Substitutions in an antibody Fv against a thioredoxin domain-containing protein from Eubacteriales

Target sequence, possibly one domain of the protein: MPITVTNQNFSRIIFSGPNPVLLYFSSPENEISRRQDTILRLFAHEHPEIVIGRINTRKEPSLAAMYGIETIPSIKIFKNGKCTATAAGLQDKPQISRLLIQ

Starting Fv, numbered sequentially along each chain: VH: QVQLQQSGPELVKPGVSVKISCKASGYTFTRYLMYWVKQRPGQGLEWIGWISPYNGNTKYNEKFKGKATLTADTSSSTASMQLSSLTSEDSAVYFCARLVSTPSDYWGQGTSVTVSS VL: DIVLTQSPASLAVSLGQRATISCRASESVNSSYGLYVNWYQQKPGQPPKLLIYRTDELESGIPARFSGSGSRTDFTLTINPVEADDVATYYCQQNLFGSLTFGSGTKLEIK

The predicted pose of the binder on its target:
Amino acid sequence: MPITVTNQNFSRIIFSGPNPVLLYFSSPENEISRRQDTILRLFAHEHPEIVIGRINTRKEPSLAAMYGIETIPSIKIFKNGKCTATAAGLQDKPQISRLLIQ
Amino acid sequence: QVQLQQSGPELVKPGVSVKISCKASGYTFTRYLMYWVKQRPGQGLEWIGWISPYNGNTKYNEKFKGKATLTADTSSSTASMQLSSLTSEDSAVYFCARLVSTPSDYWGQGTSVTVSS
Amino acid sequence: DIVLTQSPASLAVSLGQRATISCRASESVNSSYGLYVNWYQQKPGQPPKLLIYRTDELESGIPARFSGSGSRTDFTLTINPVEADDVATYYCQQNLFGSLTFGSGTKLEIK
């Protein structure tokens, strides 16, 4: 189950350990974001070692702005606190796996 | 308690620059954007831009590009705005604000800038 | 760019009656981004004070006689009943992806 990310916890989550962190920027009102959420829940089940955080851009517009998000859904990958990959639009499991190895 | 303390009033001549400061306390300065808002006497609120103290990134309302320059100093927890080439249209109260997210928003007390001829 | 059109510009209401302020967004944000509208009160010489966030959520410490509603492009602030302390200017505001827009304001007076 993805962790809800807000201004209060995003730093702790990004630096939560040596495992990759996937931040997913979404809005429940956006149909493509809902499809991405389904894919990420399945991906999370298959890859419990990956920390997956969900940012609701409607509720956290400033946090989305801090990471340069202007479209949703979007994914950012963090390793050791550093952003290593960014993708805009719907990503399937192979695409997500490619982001994680970068 | 979260507090945003702004620098005092400025009375300046046209054509010069002014720098307004906003010192933050009671929260982790780098976790939140700092917004800047203009209000001319008897008029509404206009967004100028924001700065991320985390990485120095900014975004400006297009109307204020070239007029306002936003900076942040993490060692003093202070955000600053420089207004250049001042005209009478720049006479206003300027606010810094940490705006609505989780938790709530907070506003500075405002800094009055008066551009006299 | 989202423009917020606020009406009326001024409003005079008797104590104890209902005040209604409208805010209309120029751009539909329904399916792609979702728009929340916030409502602020401002008294002379003071910074704006948040009343309602995310369209209909009451800010901590704000009396329940303030309420917000709306969706898509049409949003409303309601003050019921109006009290003397409510004399102020009211602004709607949106902040999608951190880009702010304010309505032009509505001045509330007691008649």

All structures and effects on binding described here are computed by a model, not measured in the laboratory.

Candidate 1. VH S52T adds a methyl group to a CDR-H2 serine that only grazes target M66. The model sees no real change in the likelihood of binding, so the starting design remains the running best. Threonine sits just as lightly against M66, which suggests that the extra methyl finds little to bury.

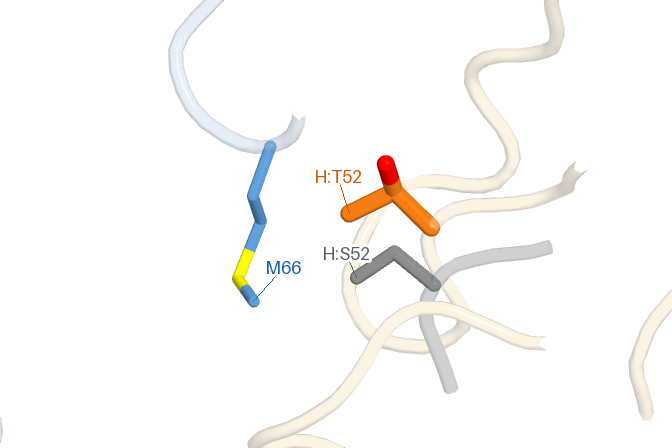
VH S52T beside target M66, with the old side chain in gray, the new one in orange and target residues in blue. Each close-up shows one of several predicted models, with close polar atoms joined by dashes; the discussion ignores those that don't recur across predictions.

Candidate 2. VL Y36M replaces a CDR-L1 tyrosine lying against target R58 and K59, and VL F97G removes a CDR-L3 ring resting on target T57, I69, E70 and I72. The pair is computed to be strongly unfavorable and is dropped. The model cannot place the antibody with confidence. Losing the broad phenylalanine contact is a plausible cause, though the methionine may contribute.

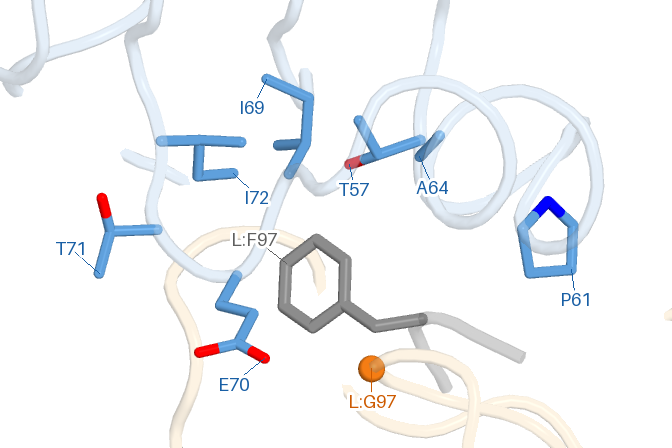
VL F97G overlaid on the running best's pose, with target T57, I69, E70 and I72 among the residues drawn.

Candidate 3. VH V100H changes a CDR-H3 valine with no stable target contact, while VL Y36D puts an acid in place of the tyrosine against target R58 and K59. This candidate is more likely to bind, by the model, and becomes the running best. VL D36 forms a salt bridge with R58, and VH H100 makes a backbone-to-backbone hydrogen bond with target S62. VH N57 also gains a hydrogen bond to the backbone of target M66, while VL F97 loses target T57 and I72. An acid suits this basic loop, but the gain cannot be assigned to either substitution alone.

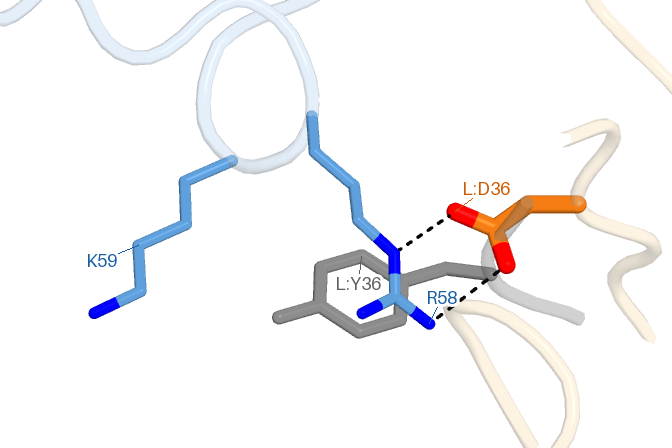
VL Y36D with target R58 and K59.

Candidate 4. VH Y35F removes the CDR-H1 hydroxyl that hydrogen-bonds to target S62, and VL G98D adds a charged side chain where a CDR-L3 glycine brushes target A65. Binding becomes far less likely in the model, and neither is kept. No reliable pose emerges. The hydroxyl may matter, or aspartate may fit poorly in the small, nonpolar space beside A65.

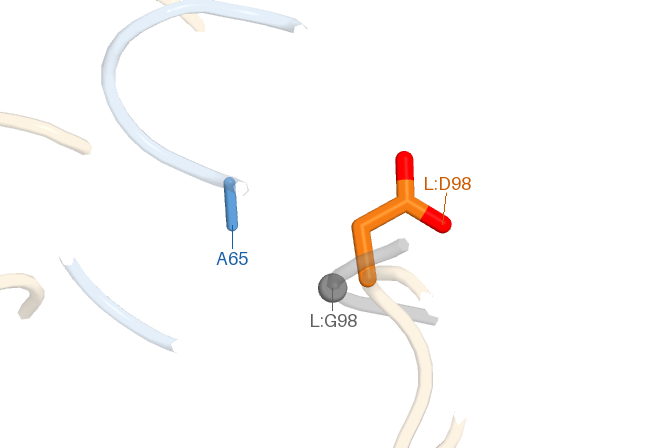
VL G98D with target A65.

Candidate 5. VH L99K alters a CDR-H3 leucine in slight contact with target S62, and VL S31G trims a CDR-L1 serine with no lasting target contact. The computed effect is unfavorable, so the running best stands. Neither new residue engages the target. Hydrogen bonds appear to target N7 and Q8, but those from VH H100 to target S62 and from VH T102 to target E60 disappear. The lysine may unsettle CDR-H3, although an effect of the glycine cannot be excluded.

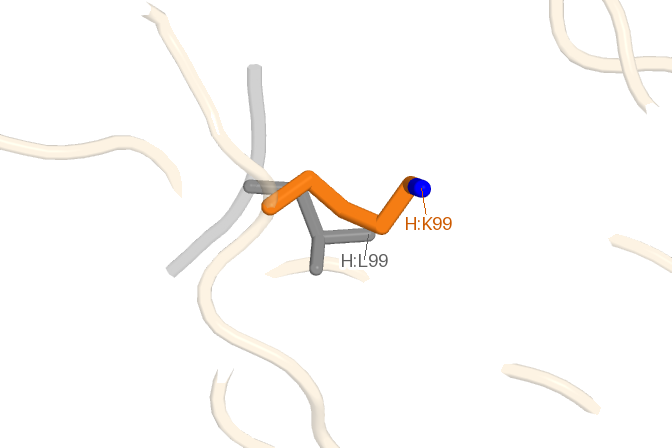
VH L99K, with no target residue near enough to be drawn.

Candidate 6. VH Y54D exchanges a CDR-H2 ring that lies on target F10 and M66 for a short acid. By the model, the antibody is much less likely to bind, and the tyrosine stays. Aspartate only skims target Y67, and VH N57 loses its bond to the M66 backbone. This lone substitution suggests that the hydrophobic patch on these target helices needs cover that a small, charged group cannot give.

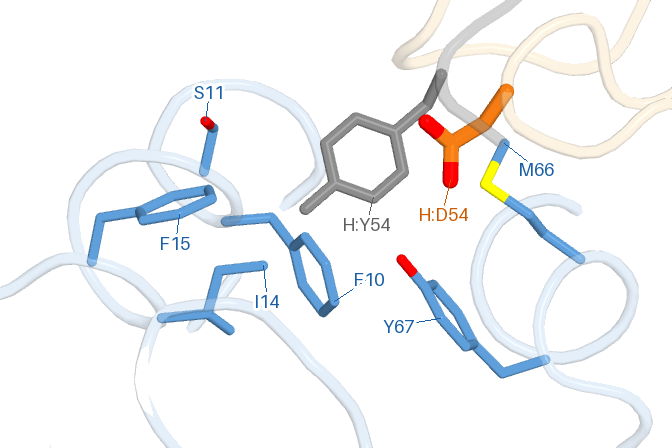
VH Y54D with nearby target residues, including F10, M66 and Y67.

Candidate 7. VH L33I moves the branch point of a CDR-H1 leucine seated on target S62 and M66, and VH K59R replaces a CDR-H2 lysine just within reach of target E70. Together they are computed to be highly unfavorable and are discarded. Isoleucine keeps the leucine's partners and arginine gains a salt bridge with E70, so the direct contacts do not explain the result. The loss of the VH N57 and VH H100 bonds to the target backbone may reflect a shifted fit.

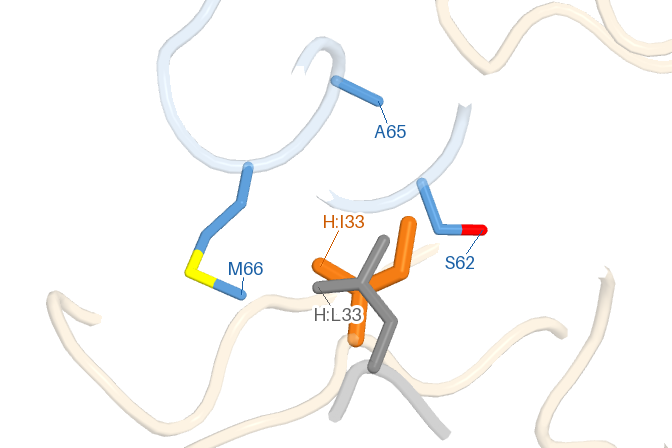
VH L33I with target S62, A65 and M66.

Candidate 8. VH R31K shortens a CDR-H1 arginine that lies against target N7 and Q8 and hydrogen-bonds to both, while VL G98P stiffens the backbone near target A65. The model rates binding as far less likely, leaving the running best in place. The complex has no dependable pose. Both substitutions tried at VL G98 share this result, hinting that glycine's small size or flexibility matters, though neither is tested alone.

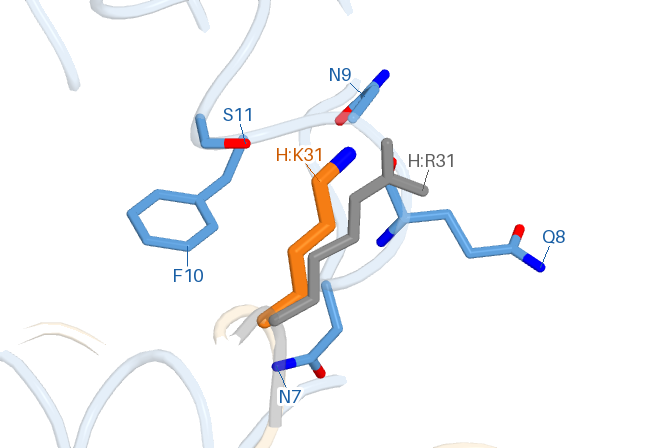
VH R31K overlaid on the running best's pose, with target N7, Q8, N9, F10 and S11.

Candidate 9. VH Y32S removes a CDR-H1 ring from target N7, and VL D36E lengthens the acid paired with target R58. This combination is strongly unfavorable in the computation and is set aside. The model settles on no clear binding arrangement. The ring may support CDR-H1, or the salt bridge may need aspartate's shorter reach.

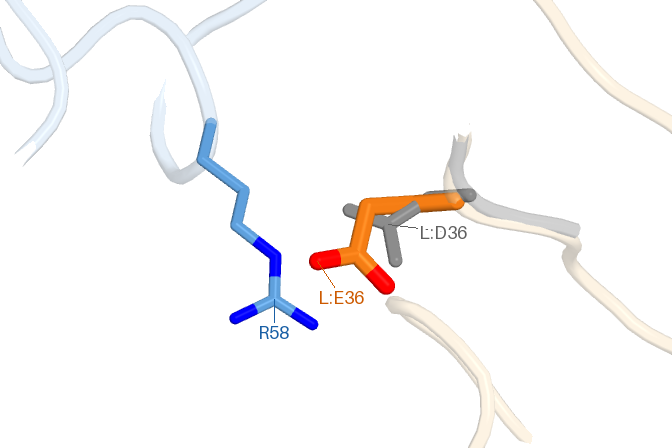
VL D36E overlaid on the running best's pose, with target R58.

Candidate 10. VH N55L makes a CDR-H2 position hydrophobic where asparagine hardly meets target M66. The substitution is computed to be favorable and joins the running best. Leucine settles against target M66 and Y67, while neighboring VH Y54 trades M66 for target S11. With nothing else substituted, the likely explanation is better nonpolar cover of the methionine and tyrosine on this helix.

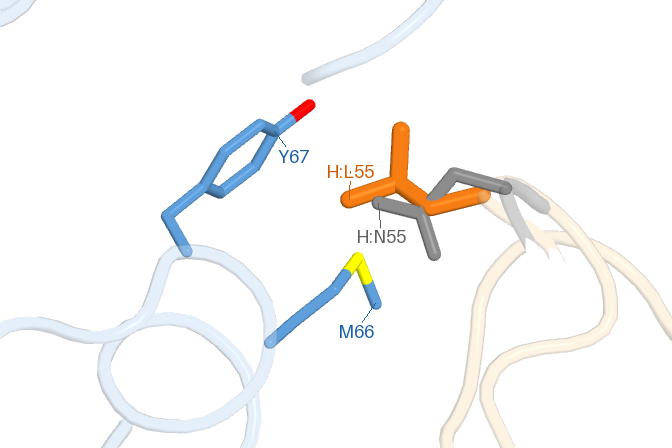
VH N55L with target M66 and Y67.

Candidate 11. VH L33W enlarges the leucine on target S62 and M66, and VL F97G removes the ring that now rests on target E70. The result is much less likely to bind, by the model, and is not carried forward. No trustworthy pose is found. Tryptophan may crowd the helix, but VL F97G also appears in candidate 2 and could be responsible.

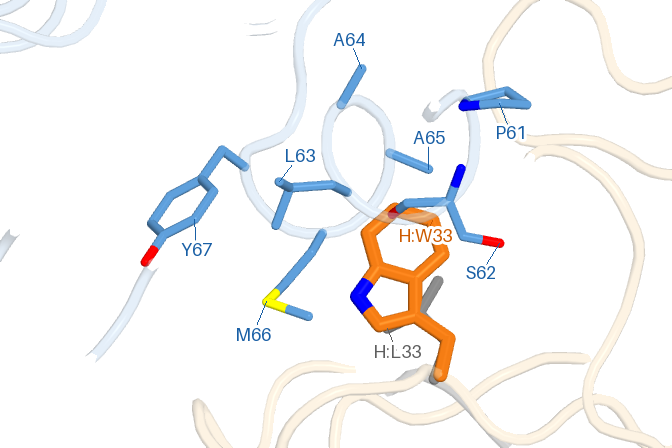
VH L33W overlaid on the running best's pose, with target P61 through Y67.

Candidate 12. VH R31Y replaces the arginine contacting target N7, Q8 and F10, and VH T102Y replaces the CDR-H3 threonine that hydrogen-bonds to target E60. The computed effect is about neutral, and the running best is retained. VH Y31 keeps its backbone bond to N7 and lies on target Q8, F10 and S11. VH Y102 leaves E60 and merely brushes Q8, and the VH H100 backbone pairing with target S62 goes. Gains and losses may cancel, but arginine does not appear essential.

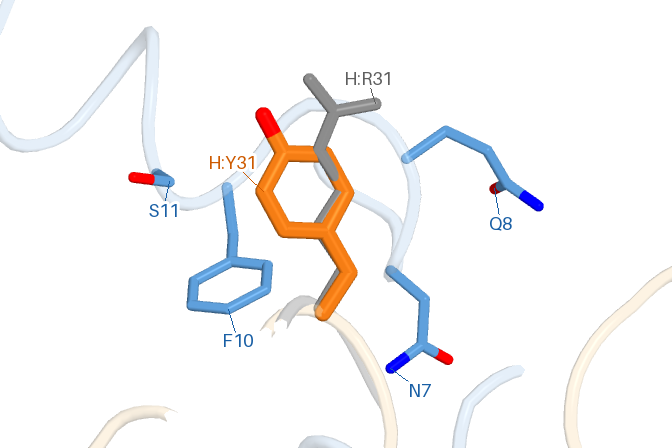
VH R31Y with target N7, Q8, F10 and S11.

Candidate 13. VH S101G removes a small CDR-H3 side chain that sits against target N7. Binding is about as likely as before in the model, so serine stays. Glycine scarcely reaches N7, and the backbone bonds from VH H100 to target S62 and from VH T102 to target E60 are lost. Those bonds therefore seem dispensable here, and their loss alone is a weak explanation for other outcomes.

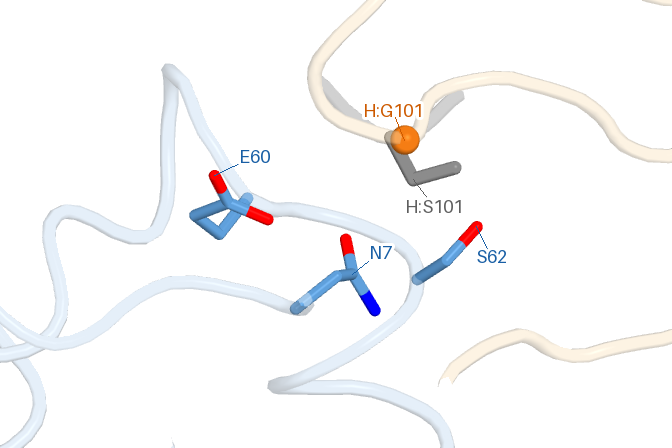
VH S101G with target N7, E60 and S62.

Candidate 14. VH W50F shrinks the CDR-H2 ring on target A65, and VH S101N enlarges the serine beside target N7. The model finds the pair unfavorable, and both are dropped. Phenylalanine still meets A65, asparagine hydrogen-bonds to N7, and VH K59 gains a salt bridge with target E70. The same CDR-H3 backbone bonds vanish as in candidate 13. The contacts leave the decline unexplained, though the smaller ring may fill its space less well.

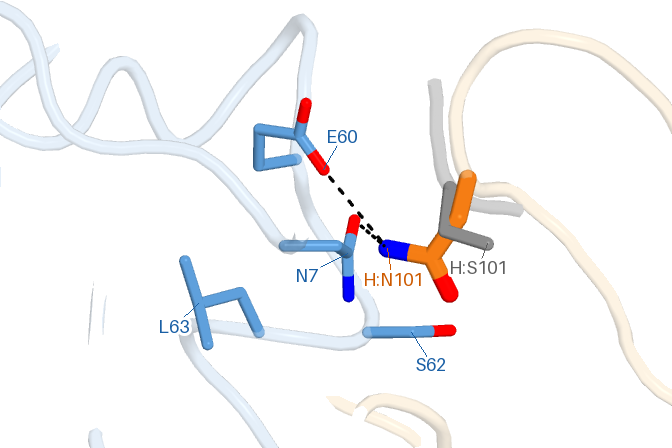
VH S101N with target N7, E60, S62 and L63.

Candidate 15. VH R31N puts a short amide in place of the arginine on target N7, Q8 and F10, and VL Y33L replaces a CDR-L1 tyrosine lying on target I72. By the model, this design is more likely to bind, and it takes over as the running best. VH N31 hydrogen-bonds to the backbone of N7 and Q8 and to target S11, while staying against F10. VL L33 spreads across target T57, E70 and I72. VH Y35 now rests on target S62 without its hydrogen bond. A closer polar fit, broader packing or both could account for the gain.

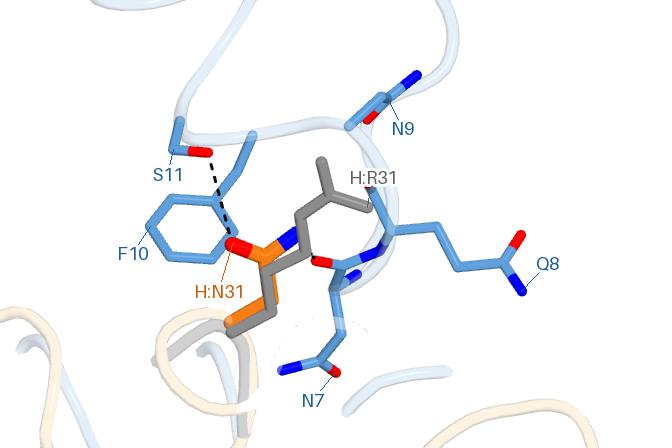
VH R31N with target N7, Q8, N9, F10 and S11.

Candidate 16. VH L33F puts a ring where leucine meets target S62 and M66, and VH Y35F strips the hydroxyl from the tyrosine against S62. The computed outcome is strongly unfavorable, so the running best is unchanged. The model offers no convincing pose. Every replacement of VH L33 accompanies a large decline, suggesting a space shaped for leucine, but each comes with a second substitution. VH Y35F also appears in candidate 4, so its hydroxyl may matter even without the bond to S62.

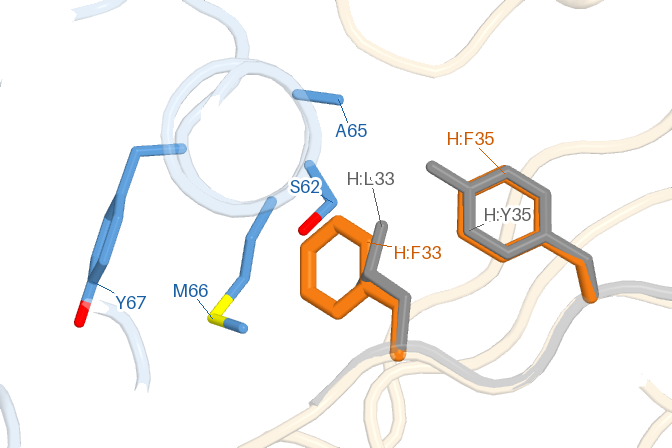
VH L33F and VH Y35F overlaid on the running best's pose, with target S62, A65, M66 and Y67.

The overall best is candidate 15, which carries VH R31N, N55L and V100H with VL Y33L and Y36D. By the model, it is far more likely to bind than the starting design, and its interface is predicted with confidence.

Final Fv: VH: QVQLQQSGPELVKPGVSVKISCKASGYTFTNYLMYWVKQRPGQGLEWIGWISPYLGNTKYNEKFKGKATLTADTSSSTASMQLSSLTSEDSAVYFCARLHSTPSDYWGQGTSVTVSS VL: DIVLTQSPASLAVSLGQRATISCRASESVNSSLGLDVNWYQQKPGQPPKLLIYRTDELESGIPARFSGSGSRTDFTLTINPVEADDVATYYCQQNLFGSLTFGSGTKLEIK

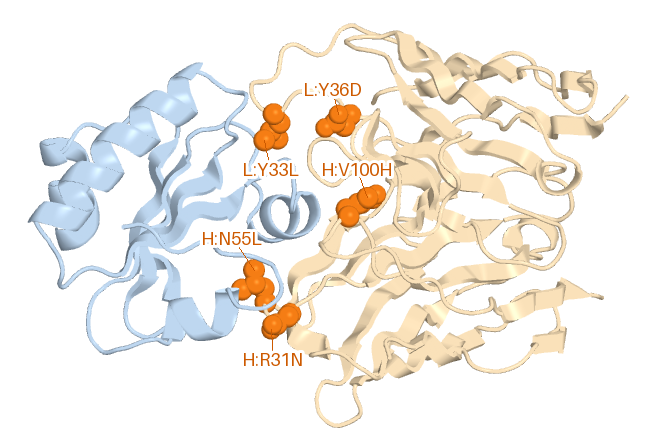
The whole final complex, with the target in pale blue, the antibody in pale orange and side chains that differ from the start as orange spheres.

On this target, the predictions favor nonpolar cover of the helical patch around F10, M66 and Y67. The clearest evidence comes from single substitutions, which support leucine over asparagine at VH 55 and tyrosine over aspartate at VH 54. Paired substitutions, less conclusively, support keeping VH L33, Y35 and W50 against the target's S62 to M66 stretch.

Around that patch, the model favors an amide at VH 31 for target N7, Q8 and S11, with the ring of VH Y32 beside N7. It also favors aspartate at VL 36 opposite target R58, and hydrophobic VL L33 and F97 on the target loops bearing T57, E70 and I72. VH H100 and T102 meet target E60 to S62, although their hydrogen bonds seem less critical, and VH 52 and 101 each tolerate a small change.

The predictions argue against an acid at VH 54 and, more tentatively, against reshaping VH L33, removing the VH Y35 hydroxyl or the VL F97 ring, replacing VL G98, or putting lysine at VH 99. An added polar contact is not enough to make a design more likely to bind in the model: both candidates that gain a salt bridge to target E70 are computed to be unfavorable.